# Reviewing a nanobody against a Dysosmobacter ArsR/SmtB regulator

The site on this target, an ArsR/SmtB family metalloregulator from Dysosmobacter, is a largely helical surface where aromatic and aliphatic side chains lie beside acidic ones. A binder has to cover the greasy parts without stranding a charge. All structures here were modelled, and all binding outcomes were predicted from those models rather than measured.

Target sequence: MENRADYEAWADLLKALAHPLRLQIMHSLLRDGCHNVSCIERRTGVSQSSISQHLQKLRAAGLVVSERSGNEVYYRPAARPAVEWLMAVLMDEEVERHDP

Starting nanobody: QVQLQESGGGLVQAGGSLRLSCTTSGLTSRIYVVSWFRQAPGEEREFVGAIMVYSGGTDYADSVKGRFTISRDNAKNTFYLQMNSLKTEDTAVYYCAAEVPDLRRPFGGSVYWGQGTQVTVSS

This is the structural model for those sequences.
Amino acid sequence: MENRADYEAWADLLKALAHPLRLQIMHSLLRDGCHNVSCIERRTGVSQSSISQHLQKLRAAGLVVSERSGNEVYYRPAARPAVEWLMAVLMDEEVERHDP
Amino acid sequence: QVQLQESGGGLVQAGGSLRLSCTTSGLTSRIYVVSWFRQAPGEEREFVGAIMVYSGGTDYADSVKGRFTISRDNAKNTFYLQMNSLKTEDTAVYYCAAEVPDLRRPFGGSVYWGQGTQVTVSS
């Protein structure tokens, strides 16, 4: 039997992804190899200030980590099994679904 | 479904090196962790190490830490186990395993196994 803490953890990570811009940002990290704000802006068309705010929310939720290299901050998915699971699901979200 | 095939096993002298490959096929886009395990005769299957596909993070058993390294080649859907400074106690059949999401439960996964490759370290 699944316990309540497992469902709460699952819901917290899903809630952090439940925003159009945050989904676009995650796809840019995963599909486009874009790891800084300017690259993500180029791929999504979303303003840099908005991207930065959403990256902060993703980081606070533990979905991404950041690393400074020179004058740039780079982002990648967090090295956590729960996050790796979600990334696999996110990359497959385009699997066709037919309603009866 | 995911299929895995190990290769690169063989006989090597203690202190030597060997590189194992795990080639994945099928619905490989769902794989989020690839792990290596080993099993010596008469023993339980033992975790060796794992790589997280999206972050690249790795984890290793204490017995191999510093000697073994896991990596991947995205273009070939292939994962590697580099084994250096081999010891006779590393002799075993080595298996790779891939985990994919199982949406029937929170963070659930289904595990697919390869058939194994023999590594023998002689003294």

Residues are numbered sequentially along each chain, without an antibody numbering scheme. Every swap was made in the binder, on the best design so far, called the template.

## 1. V111→T

For the V111→T variant, predicted binding stayed about the same. Neither side chain at this CDR3 position made steady contact with the target, which may be why exchanging a methyl for a hydroxyl mattered little. The starting design remained the template.

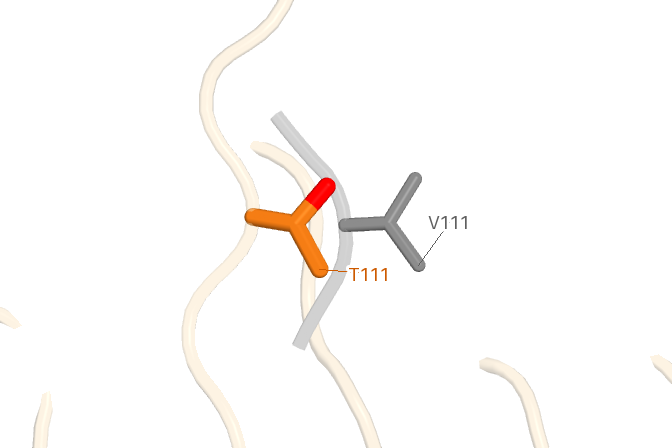
V111→T, with no target residue near enough to draw; close-ups show old side chains in gray, new ones in orange and target residues in blue. Throughout, dashed lines are the polar contacts of just the one model drawn; only those that persist from model to model count as bonds in the text.

## 2. M52→G

With M52→G present, the binder's modelled hold tightened. The CDR2 methionine had rested against target A79, R80, P81 and E84, whereas glycine only grazed E84. Lost contacts do not explain a gain, but removing the side chain may have relieved crowding where the loop hydrogen-bonded to E84. This variant became the template.

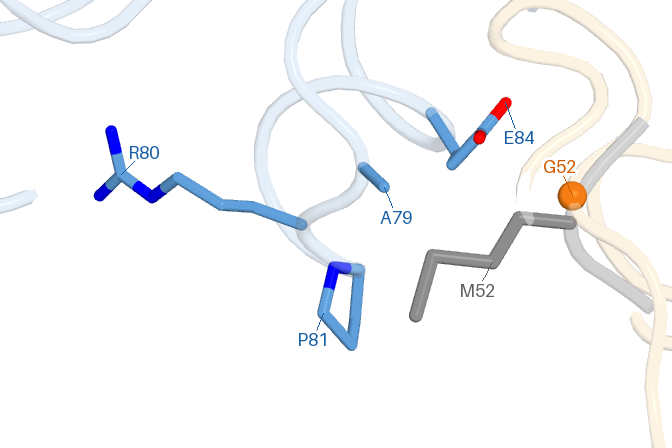
M52→G beside target A79, R80, P81 and E84.

## 3. G57→V + R105→L

For G57→V + R105→L, the predicted result was a loss relative to the template. In CDR2, valine turned a faint touch on target A79 into proper packing. In CDR3, arginine had lain against target E2, while leucine merely brushed W85. Removing a positive charge near a glutamate may have been costly, but the swaps were not tested separately. Both were dropped.

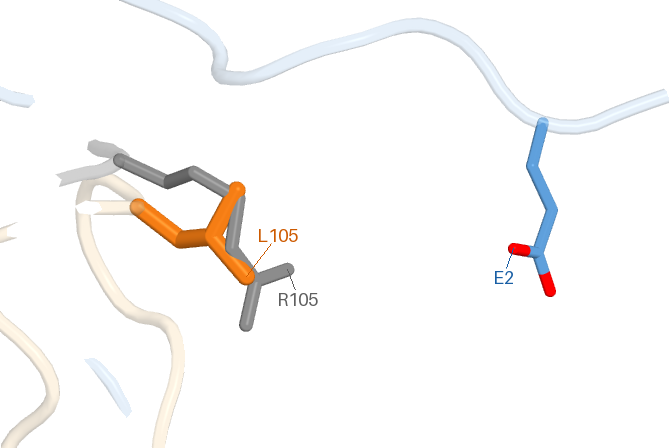
R105→L near target E2.

## 4. S29→Y + G56→V

S29→Y + G56→V was expected to lower affinity sharply. In CDR1, S29 had hydrogen-bonded to target D92, and in CDR2, G56 had lightly touched E84. The variant could not be placed reliably, so its contacts were unknown. Either larger side chain might have crowded the interface, and neither was kept.

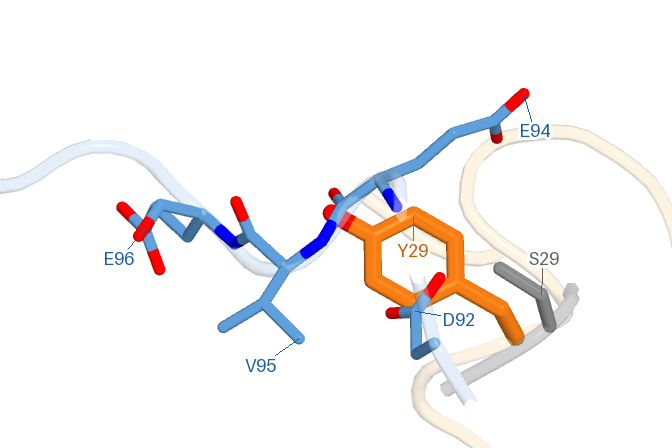
S29→Y laid onto the earlier design's pose, near target D92, E94, V95 and E96.

## 5. Y32→H

For Y32→H, predicted binding deteriorated severely. The CDR1 tyrosine had lain across target E84, W85 and A88, and with histidine no dependable complex emerged. A smaller, more polar ring probably covered this stretch of helix less well. Tyrosine stayed.

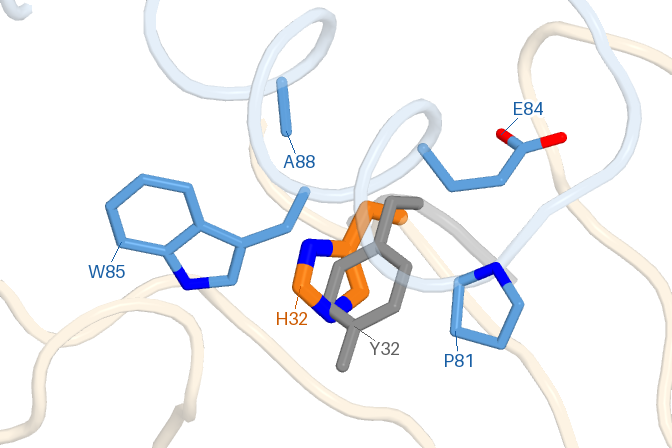
Y32→H with target P81, E84, W85 and A88.

## 6. Y32→N + Y54→E

With Y32→N + Y54→E, the modelled hold loosened greatly. The variant had no trustworthy placement. It lacked both the ring at 32 and the CDR2 ring at 54, which had nestled among target L30, E84, M87, A88 and M91. Glutamate would be a poor match for a greasy patch bordered by an acid, though its effect could not be separated from the asparagine's. The template was unchanged.

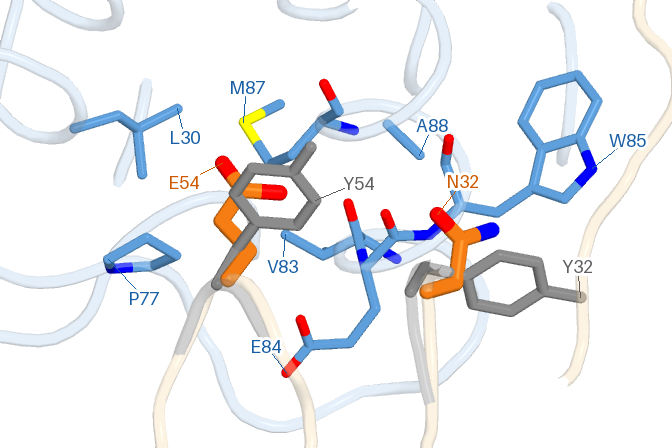
Y32→N + Y54→E laid onto the earlier design's pose, with target L30, E84, W85, M87 and A88 among the residues drawn.

## 7. Y54→F + P101→V

For Y54→F + P101→V, the prediction was a gain over the template. Phenylalanine kept the tyrosine's neighbours and its backbone hydrogen bond to target E84, suggesting that the hydroxyl was dispensable. In CDR3, valine retained proline's contacts with target W85 and V89, although both it and binder Y32 no longer packed against A88. Both new side chains plausibly suited their nonpolar surroundings, but neither could be credited alone. The pair entered the template.

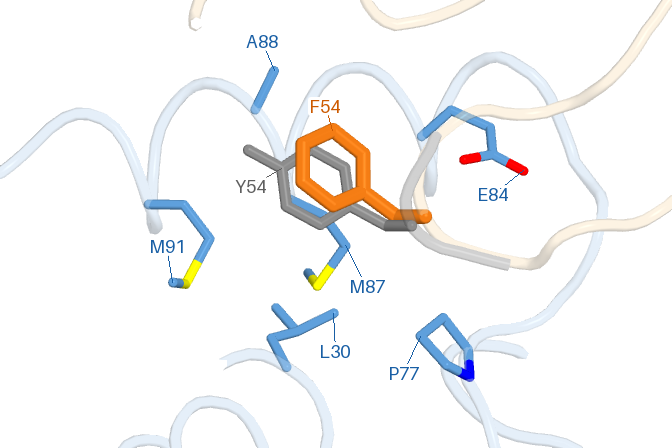
Y54→F among target L30, P77, E84, M87, A88 and M91.

## 8. P106→F

P106→F was expected to leave affinity roughly intact. The CDR3 proline had met target E2, Y7 and W10, while phenylalanine met only Y7. Neighbouring binder F107 also lost target A9, L13 and A82. The contacts do not explain why these losses cost so little. Proline was retained.

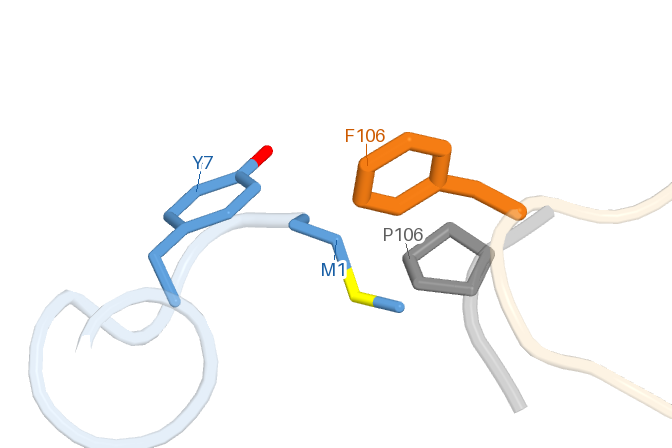
P106→F near target M1 and Y7, with the old binder laid onto the new pose.

## 9. F54→H

For F54→H, predicted binding fell steeply. Phenylalanine had occupied the patch around target L30, M87, A88 and M91, and the histidine variant found no reliable position on the target. Since both tyrosine and phenylalanine had fitted here, the patch seemed to call for a larger, more hydrophobic ring than imidazole. The swap was discarded.

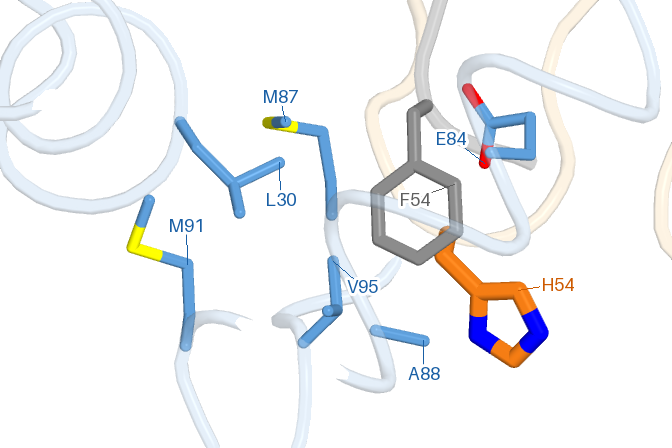
F54→H with target L30, E84, M87, A88, M91 and V95.

## 10. G109→A

With G109→A in place, the computed hold tightened. Neither residue at this CDR3 position touched the target steadily, but nearby contacts changed. Binder F107 exchanged target A9 and L13 for Y7 and L14, and binder P106 left W10. Alanine restricts the backbone more than glycine does, so it may have settled the loop into a more favorable shape. It was carried into the template.

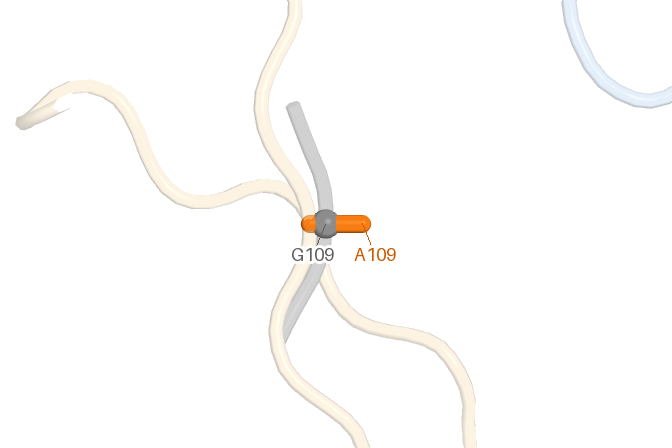
G109→A, with no target residue close enough to be drawn.

## 11. Y32→H

On the updated template, the predicted result for Y32→H was a large loss. This time a complex could be modelled, and histidine met target E84 and W85 just as tyrosine had. Elsewhere, binder F107 returned from target Y7 and L14 to A9 and L13, and P106 regained W10. As in step 5, the smaller ring probably gave poorer cover, even with the same neighbours. Tyrosine was kept.

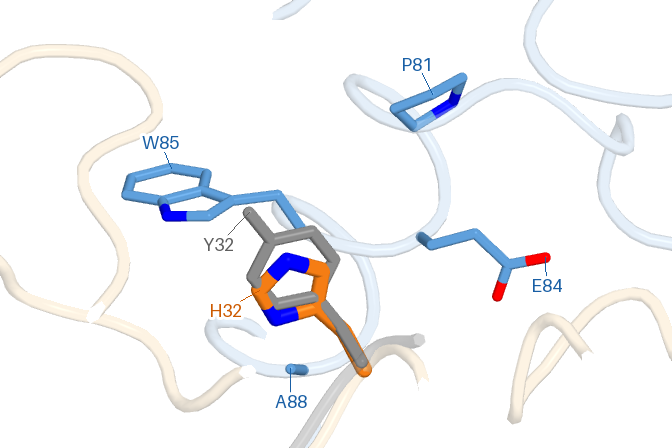
Y32→H on the updated template, beside target P81, E84, W85 and A88.

## 12. V101→S

V101→S was expected to reduce affinity drastically. Valine had sat against target W85 and V89, and the serine variant yielded no credible arrangement. Proline and valine had both offered hydrocarbon to this surface, which a small hydroxyl side chain presumably could not replace. Valine stayed.

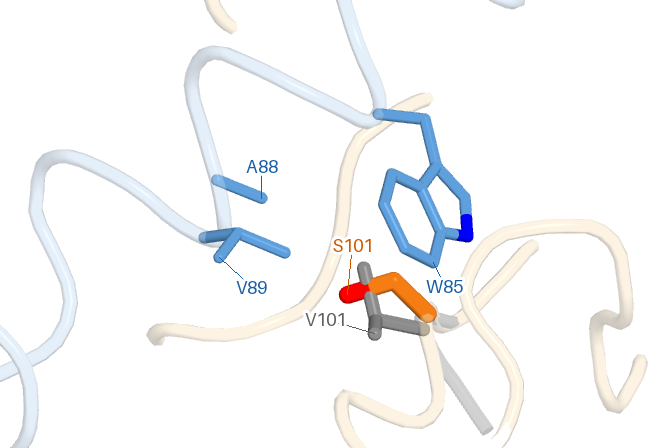
V101→S laid onto the earlier design's pose, near target W85, A88 and V89.

## 13. F107→L

For F107→L, modelled binding weakened. The CDR3 phenylalanine had lodged among target Y7, W10, L14 and W85. Leucine kept both tryptophans but traded Y7 and L14 for M1 and A82. A flat ring probably fitted this aromatic cluster better than a branched chain did. The swap was not adopted.

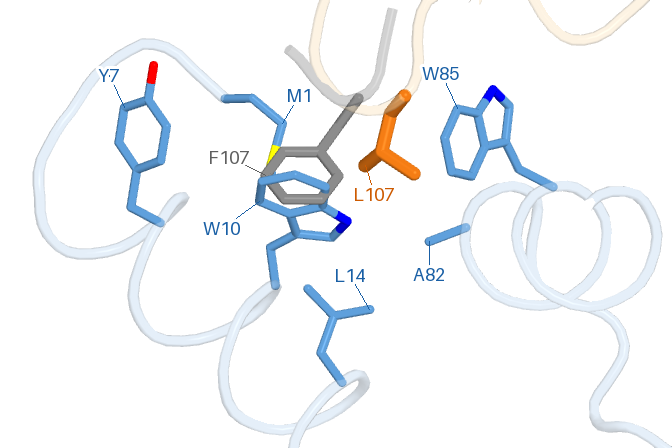
F107→L among target M1, Y7, W10, L14, A82 and W85.

## 14. G108→L

With G108→L, the predicted hold loosened substantially. The backbone hydrogen bond from this CDR3 position to target W85 survived, but binder L103 lost its contact with that tryptophan. Leucine made no new packing contact and may have distorted the loop. The template kept glycine.

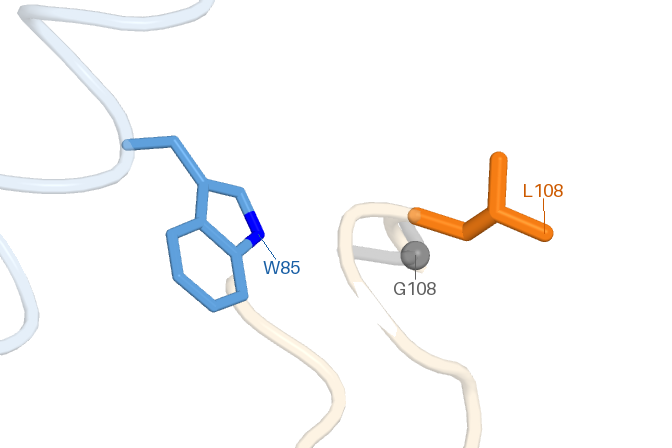
G108→L next to target W85.

## 15. G108→H

For G108→H, the computed result was a heavy loss against the template. The backbone bond to target W85 persisted, but binder L103 again lost W85, and F107 lost target Y7. Similar damage from two chemically different side chains suggested that the loop needed glycine's small size or backbone freedom. Histidine was dropped.

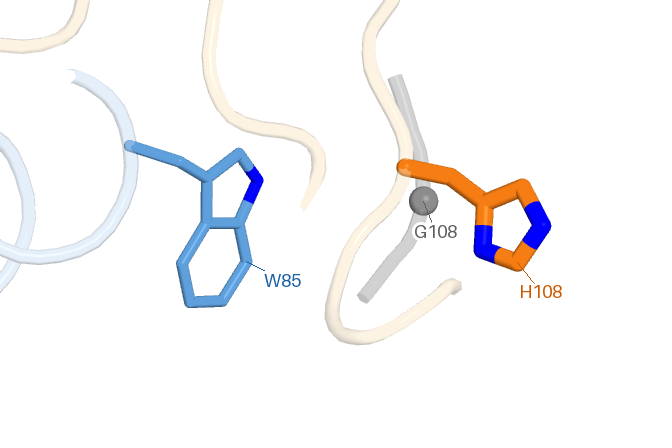
G108→H next to target W85.

## 16. S29→G

S29→G was expected to lower affinity greatly. By this point the serine only skimmed target A88 and D92. Glycine made no steady contact, and the binder shifted on the target. Such light contacts hardly explain the loss, but added flexibility may have unsettled CDR1. Serine was retained.

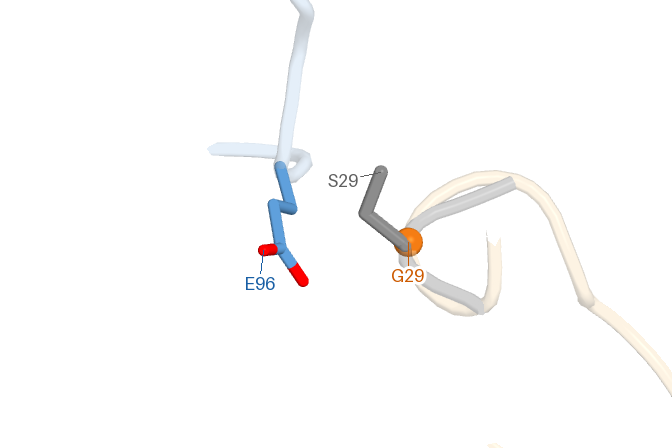
S29→G near target E96, with the old binder laid onto the new pose.

## What this target wants

The best design came from step 10 and carried M52→G + Y54→F + P101→V + G109→A. It was predicted to bind far better than the start, with moderate confidence in the modelled interface.

Final nanobody: QVQLQESGGGLVQAGGSLRLSCTTSGLTSRIYVVSWFRQAPGEEREFVGAIGVFSGGTDYADSVKGRFTISRDNAKNTFYLQMNSLKTEDTAVYYCAAEVVDLRRPFGASVYWGQGTQVTVSS

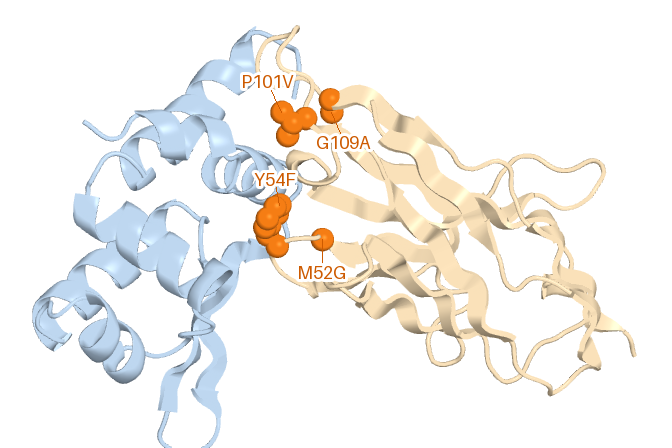
The final complex, with the target in pale blue, the binder in pale orange and side chains that differ from the start as orange spheres.

The predictions favor hydrophobic cover along the target helix bearing E84 and W85. On the binder, that means tyrosine at 32 against those residues, a large nonpolar ring at 54 among L30, M87, A88 and M91, and a compact hydrophobic residue at 101 against W85 and V89. Phenylalanine is preferred to leucine at 107, where it links W85 with Y7, W10 and L14.

The models also retain polar anchors. Binder R30 forms a salt bridge with target D92, the backbone at 53 to 55 and the S55 side chain hydrogen-bond to E84, and the G108 backbone bonds to W85. The side chains at 30 and 55 were never varied, so their importance is inferred from the structure alone.

Around these contacts, the predictions favor glycine at 52 and 108, alanine at 109 and serine at 29. They argue against histidine at 32 or 54, serine at 101, bulk at 108 and glycine at 29.